Q: The target is region 4 of a Lachnospiraceae sigma-70 protein, and the binder is a nanobody.

Target: MEAFVEKGNLFLLYSGLLKEKQRQIYEYHILEDMSFTEIGLEMGITRQAAQAVFRKADEKLKFIEENLHLAEKWLSIRRCAEEIQNKARDAEIKALAGEIIHGI

Starting binder: QVQLVESGGGLVQPGGSLRLSCAASGFRFMLFFMYWVRQPPGKGLEWVSGIDESGGMPIYADSVEGRFTIIRDNDKKMVYLQMTSLKTEDTAVYYCAKGPGFGPLSRLSYEGQGTQVTVSS

Folding the sequences together gives this model.
């Protein structure tokens, strides 16, 4: 799995636990594909400062997942729901599985 | 800048067909589930269809199942909604939305102006 996909999944799950500047820089880099130079220009800080904030946020997200395992558990739930959707013949059951997969 | 640009709407008679397009830019498209939502005249937004990151797991609201097909193209960063057997109740502004590609934290983001679909005899 691409490193940015894994980082993106953790951010989408845990971003509310990051400090405001950490969340903003992580989002710019991982979700919007901005370089640290571009982030620095956008936020009025150096490239090195943006990178340092990103590294701290990244370590925090990894630490949270290592202790809570919510991303791992929800990936397992999603796989199960996808299998139900593929195997079920009843339209209502397929719709319920789809709601689980899409978080609706 | 995150952008979702919808197109392909128009006026069509009942039973007709339209294909809506959504061009995405400014974000890592492959991380997100993509959705179509619509706003009928004088009503709130309602969910229409969604599709996972790979394009393998489409879903549809009951009212459009069997008539609409959602497709995504990750290389072109495009989402499509092929609409057939259109009914007057399908009249709405259609919006493309992105949501988290992950778990129960689904939050849809609406960035475009939408595209008007009018089904009338």

Where do they meet?

A: On a mostly helical site. Binder R28 and L31 sit by target F4, V5 and H29 to D33, while binder F33, Y35 and I59 surround target H102. Numbering is sequential along each chain, not an antibody scheme. Every structure, gain and loss here is a computational estimate rather than a measurement.

Q: Call the best design so far the template. Is the mutant with R to W at position 28 better, worse or tied?

A: Worse, by prediction. Binder R28 forms a salt bridge with target D33 and hydrogen bonds to the backbone of target H29 and I30. Tryptophan lacks the charge, which may matter, but the mutant cannot be placed reliably.

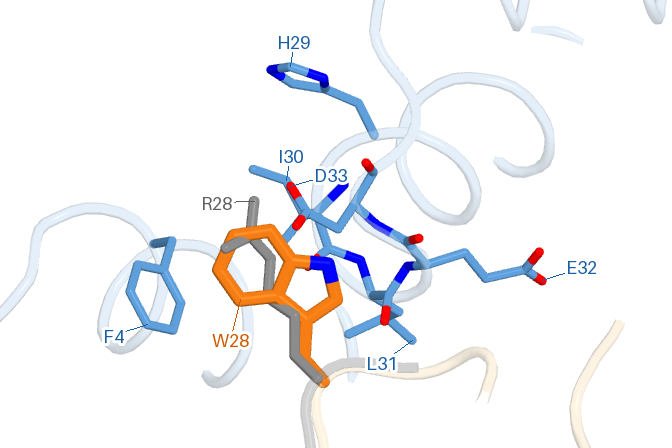
R to W at position 28, overlaid on the template's pose near target F4 and D33, with the old side chain gray, the new orange and target residues blue. These views use one predicted model apiece and draw its polar contacts as dashes; the description keeps to bonds found in a majority of the models.

Q: Do G to N at position 26 and M to S at position 57 strengthen binding?

A: Yes, predicted binding strengthens, and this becomes the template. Position 26 only grazes target E32 either way. Binder S57 trades methionine's packing against target E82 for a hydrogen bond to target Q85 and contact with target I101. A small hydroxyl may suit this spot, though the changes come together.

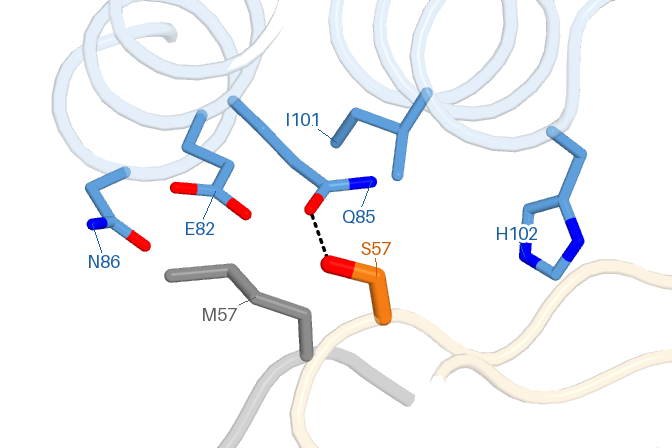
M to S at position 57, with target E82, Q85 and I101.

Q: Following L to H at position 31, how does the binder compare with the template?

A: It is predicted to bind far worse. Binder L31 rests against target V5, and with histidine no dependable pose emerges. A polar ring probably suits this hydrophobic patch poorly.

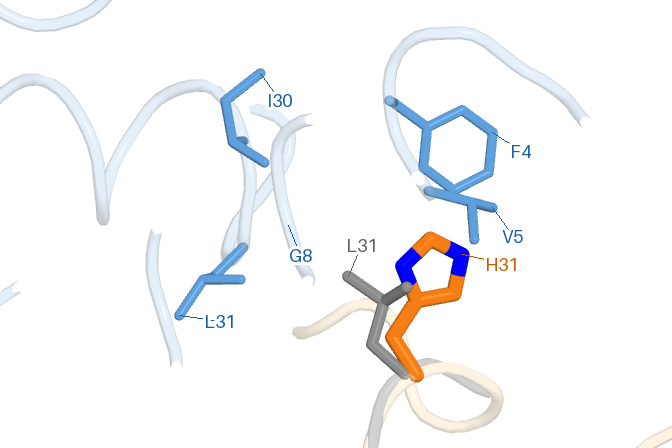
L to H at position 31, overlaid on the template's pose near target F4 and V5.

Q: Better, worse or tied: N to G at position 26 with G to H at position 101?

A: Predicted better, and both carry forward. Position 26, glycine again, still just brushes target E32. Binder G101 hardly reaches the target, whereas H101 hydrogen bonds to target N9, a plausible but unisolated contribution. Binder R28 also gains a bond to target H29's backbone, and binder L31 meets target L31.

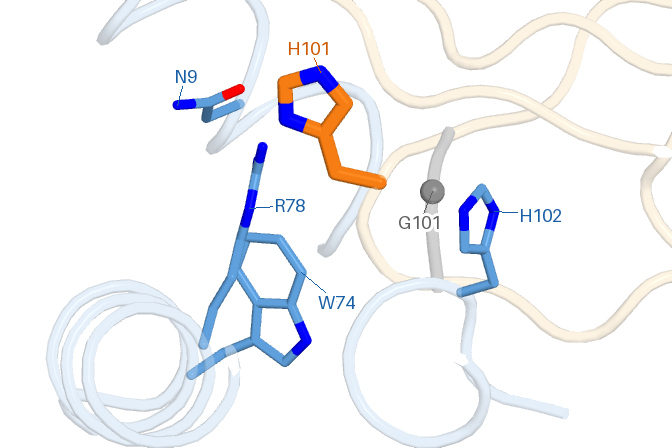
G to H at position 101, with target N9 and W74.

Q: Does I to Q at position 59 strengthen binding?

A: No, predicted binding gets much weaker. Glutamine still lies against target G98 and H102 but loses target I104, as does binder W47. This patch seems to prefer a branched hydrophobic side chain to an amide.

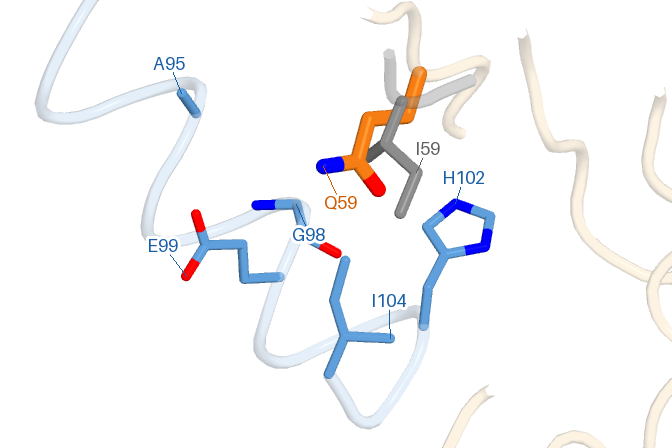
I to Q at position 59, with target G98, H102 and I104.

Q: After F to L at position 32 and F to V at position 33, how does the binder compare?

A: It is expected to bind far worse. In the template, binder F32 covers target L12 and L31, and binder F33 meets target R78, I101 and H102. The mutant's placement is uncertain. Smaller side chains may leave gaps, but neither change can be singled out.

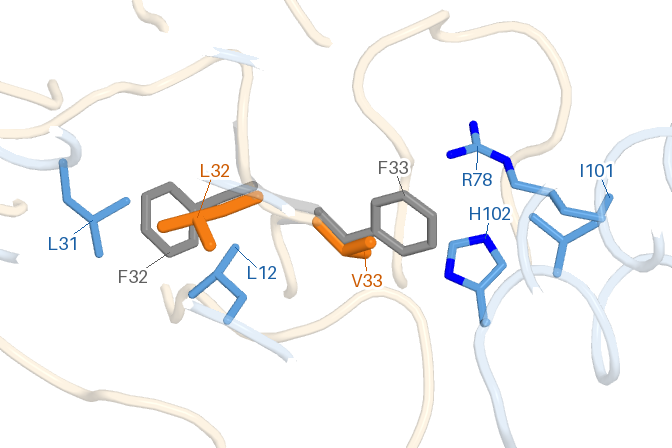
F to L at position 32 and F to V at position 33, overlaid on the template's pose near target L12, L31 and R78.

Q: How would you tag R to F at position 28 with M to W at position 30?

A: Far worse, as modelled, with no trustworthy pose. Phenylalanine cannot reproduce arginine's polar bonds, and tryptophan adds bulk where binder M30 touches target F4. Either could contribute.

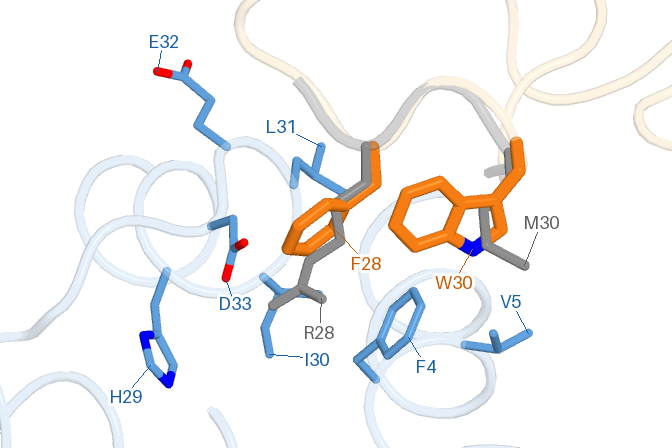
R to F at position 28 and M to W at position 30, overlaid on the template's pose near target F4 and D33.

Q: Does R to E at position 28 strengthen binding?

A: No, computed binding gets much weaker, and the pose is unresolved. A negative charge replaces the positive partner of target D33, probably turning attraction into repulsion.

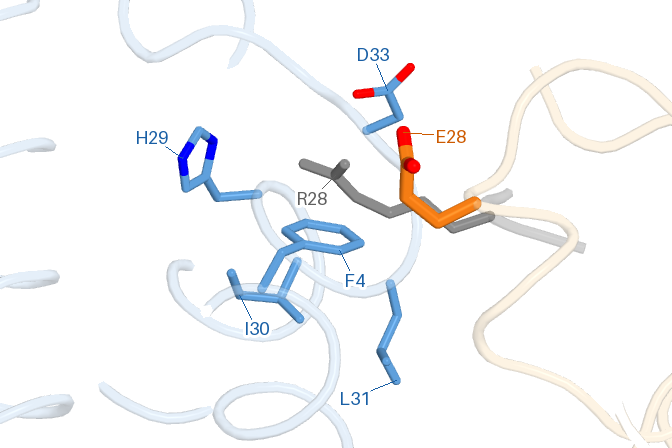
R to E at position 28, with target H29, I30 and D33.

Q: Following L to T at position 31 and P to A at position 100, how does the mutant fare?

A: It is predicted to bind far worse. Binder L31 nestles against target F4, V5 and L31, and binder P100 against target L12. Both changes remove hydrophobic surface, a possible cause, though there is no reliable structure to inspect.

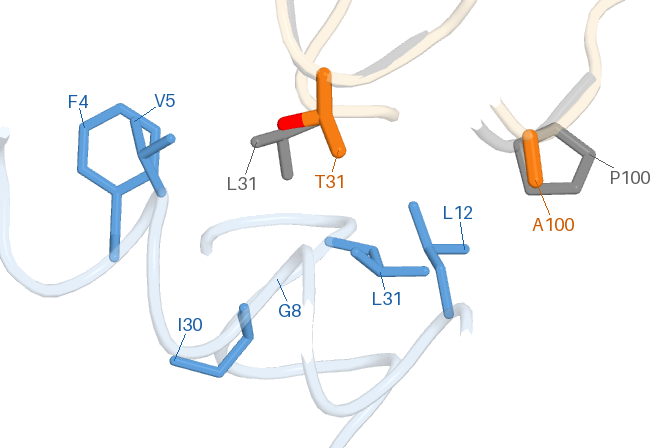
L to T at position 31 and P to A at position 100, overlaid on the template's pose near target V5 and L12.

Q: Is P to G at position 104 better, worse or tied?

A: Far better, by prediction, and it becomes the template. Proline only skims target G103. Now binder G104 and L105 both form backbone-to-backbone hydrogen bonds with target H102, although binder W47 loses target I104. Glycine has the flexibility and backbone NH that proline lacks, which likely lets the loop settle against the target.

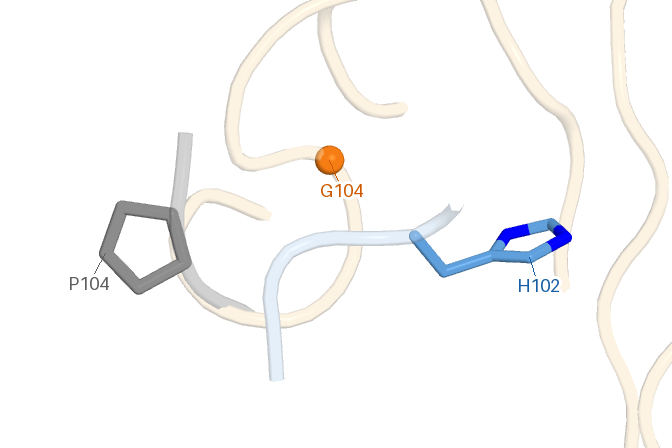
P to G at position 104, with the old binder overlaid on the new pose beside target H102.

Q: Does G to N at position 50 strengthen binding?

A: No, modelled binding gets much weaker. Glycine scarcely contacts target H102. Asparagine presses against it and forms a hydrogen bond, but binder Y35 loses its own bond and packing there, apparently a poor exchange.

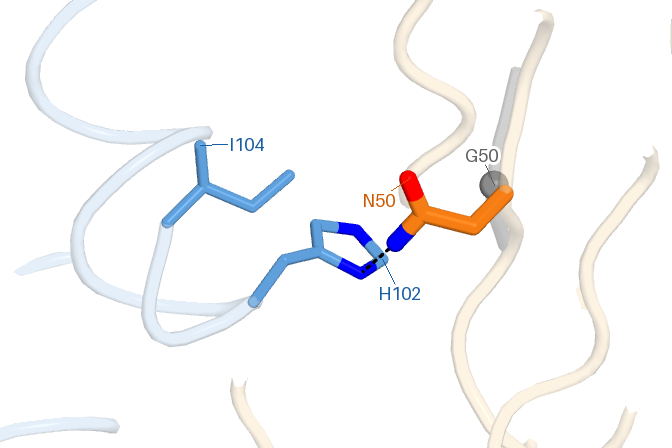
G to N at position 50, with target H102 and I104.

Q: After H to M at position 101, how does the binder compare?

A: It is expected to bind worse. Methionine makes a backbone hydrogen bond with target W74 but gives up histidine's bond to target N9, and binder F102 loses target L75. The polar contact with N9 seems the more valuable.

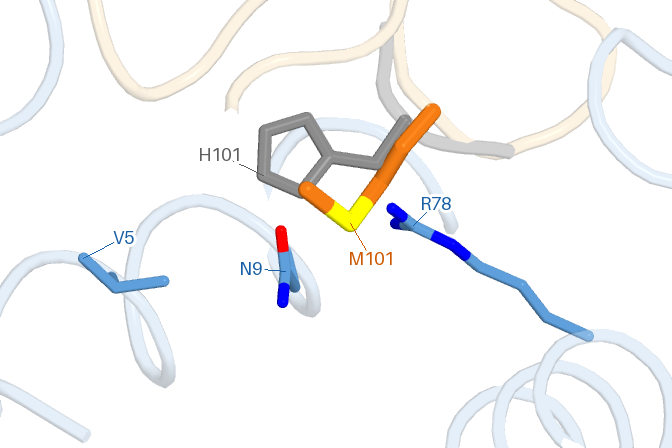
H to M at position 101, with target V5, N9 and R78.

Q: Which tag fits F to H at position 33?

A: Far worse, as computed. Histidine stays against target I101 and H102 and adds hydrogen bonds to target R78 and H102, but no longer packs against R78. Binder R28 and L31 also lose contacts. The new bonds apparently cannot substitute for a nonpolar ring.

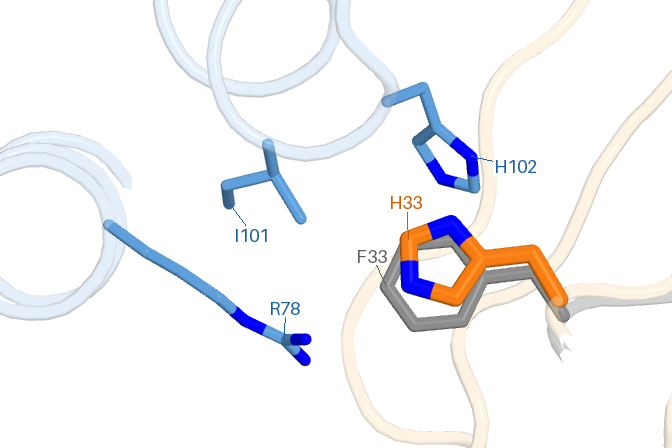
F to H at position 33, with target R78, I101 and H102.

Q: Does G to Q at position 50 strengthen binding?

A: No, predicted binding gets much weaker. Like asparagine, glutamine bonds to target H102 while binder Y35 loses its bond. Binder F33 also loses target I101. Glycine probably helps by leaving its neighbours room.

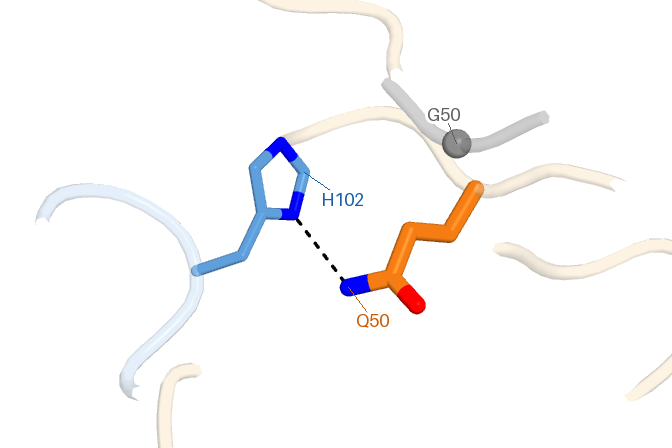
G to Q at position 50, with target H102.

Q: Following H to L at position 101, how does the mutant compare?

A: It is predicted to bind far worse. Leucine leaves target N9 for target L75 and R78, while binder F102 loses target A71 and L75. As with methionine, a hydrophobic side chain seems to cost a polar bond and unsettle the adjacent ring.

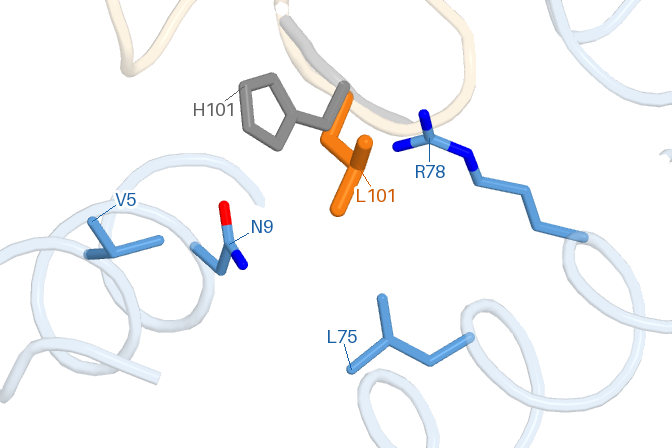
H to L at position 101, with target N9, L75 and R78.

Q: Better, worse or tied: R to Q at position 28 with Y to R at position 35?

A: Predicted far worse, without a credible pose. Glutamine cannot keep the salt bridge to target D33, and arginine replaces a tyrosine that both touches and bonds to target H102. Their effects cannot be separated.

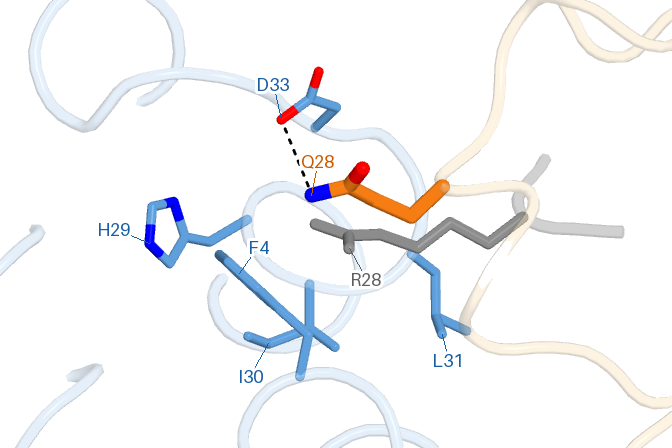
R to Q at position 28, with target H29, I30 and D33.

Q: Do L to V at position 31 and I to L at position 51 strengthen binding?

A: No, computed binding gets much weaker. Binder L31 spans target F4, V5, G8, I30 and L31, whereas valine reaches only G8. Position 51 remains at the fringe of target H102, and binder S57 loses its bond to target Q85. Valine's shorter reach is a plausible cause, but it is not isolated.

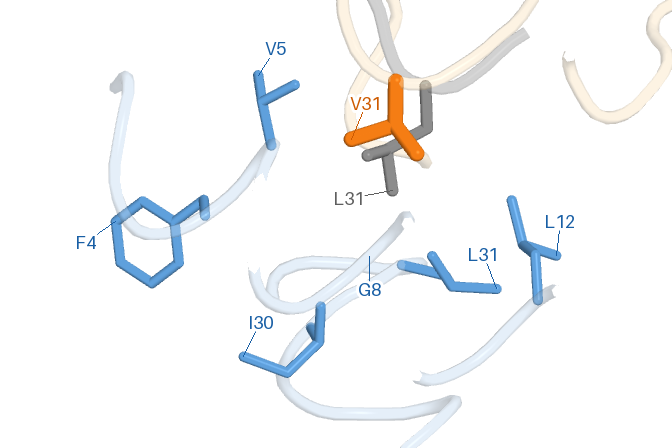
L to V at position 31, with target F4, V5, G8 and I30.

Q: Which design ranks best overall?

A: The one carrying M to S at position 57, G to H at position 101 and P to G at position 104. It is predicted to bind far better than the start, with a confidently modelled interface.

Final binder: QVQLVESGGGLVQPGGSLRLSCAASGFRFMLFFMYWVRQPPGKGLEWVSGIDESGGSPIYADSVEGRFTIIRDNDKKMVYLQMTSLKTEDTAVYYCAKGPHFGGLSRLSYEGQGTQVTVSS

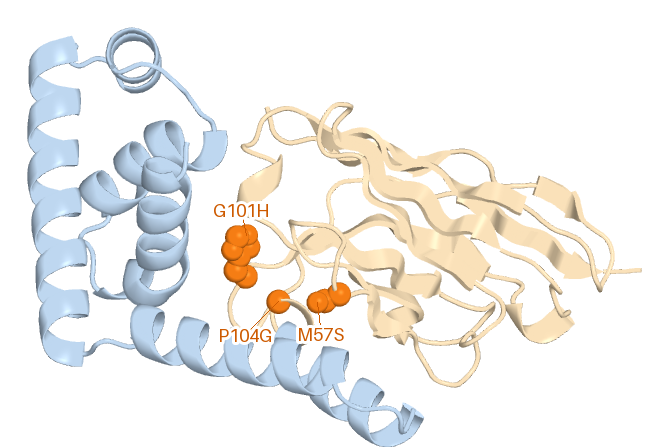
The final complex, with the target pale blue, the binder pale orange and side chains that differ from the start as orange spheres.

Q: What does this target want from a binder?

A: The predictions favor arginine at binder position 28, pairing with target D33 and the nearby backbone, and hydrophobic cover from binder L31 and F32. Around target H102, they favor phenylalanine at 33, tyrosine at 35, isoleucine at 59 and a small hydroxyl at 57, with glycine at 50 for room and at 104 for backbone bonding. Histidine at 101 suits target N9, flanked by packing from binder P100 and F102. Binder D52 and E53 pair with target R78, though neither is varied.

They disfavor losing the positive charge at 28, polar replacements at 31, 33 or 59, amides at 50, methionine or leucine at 101, and proline at 104. An added hydrogen bond can still lower predicted binding when existing contacts are lost with it.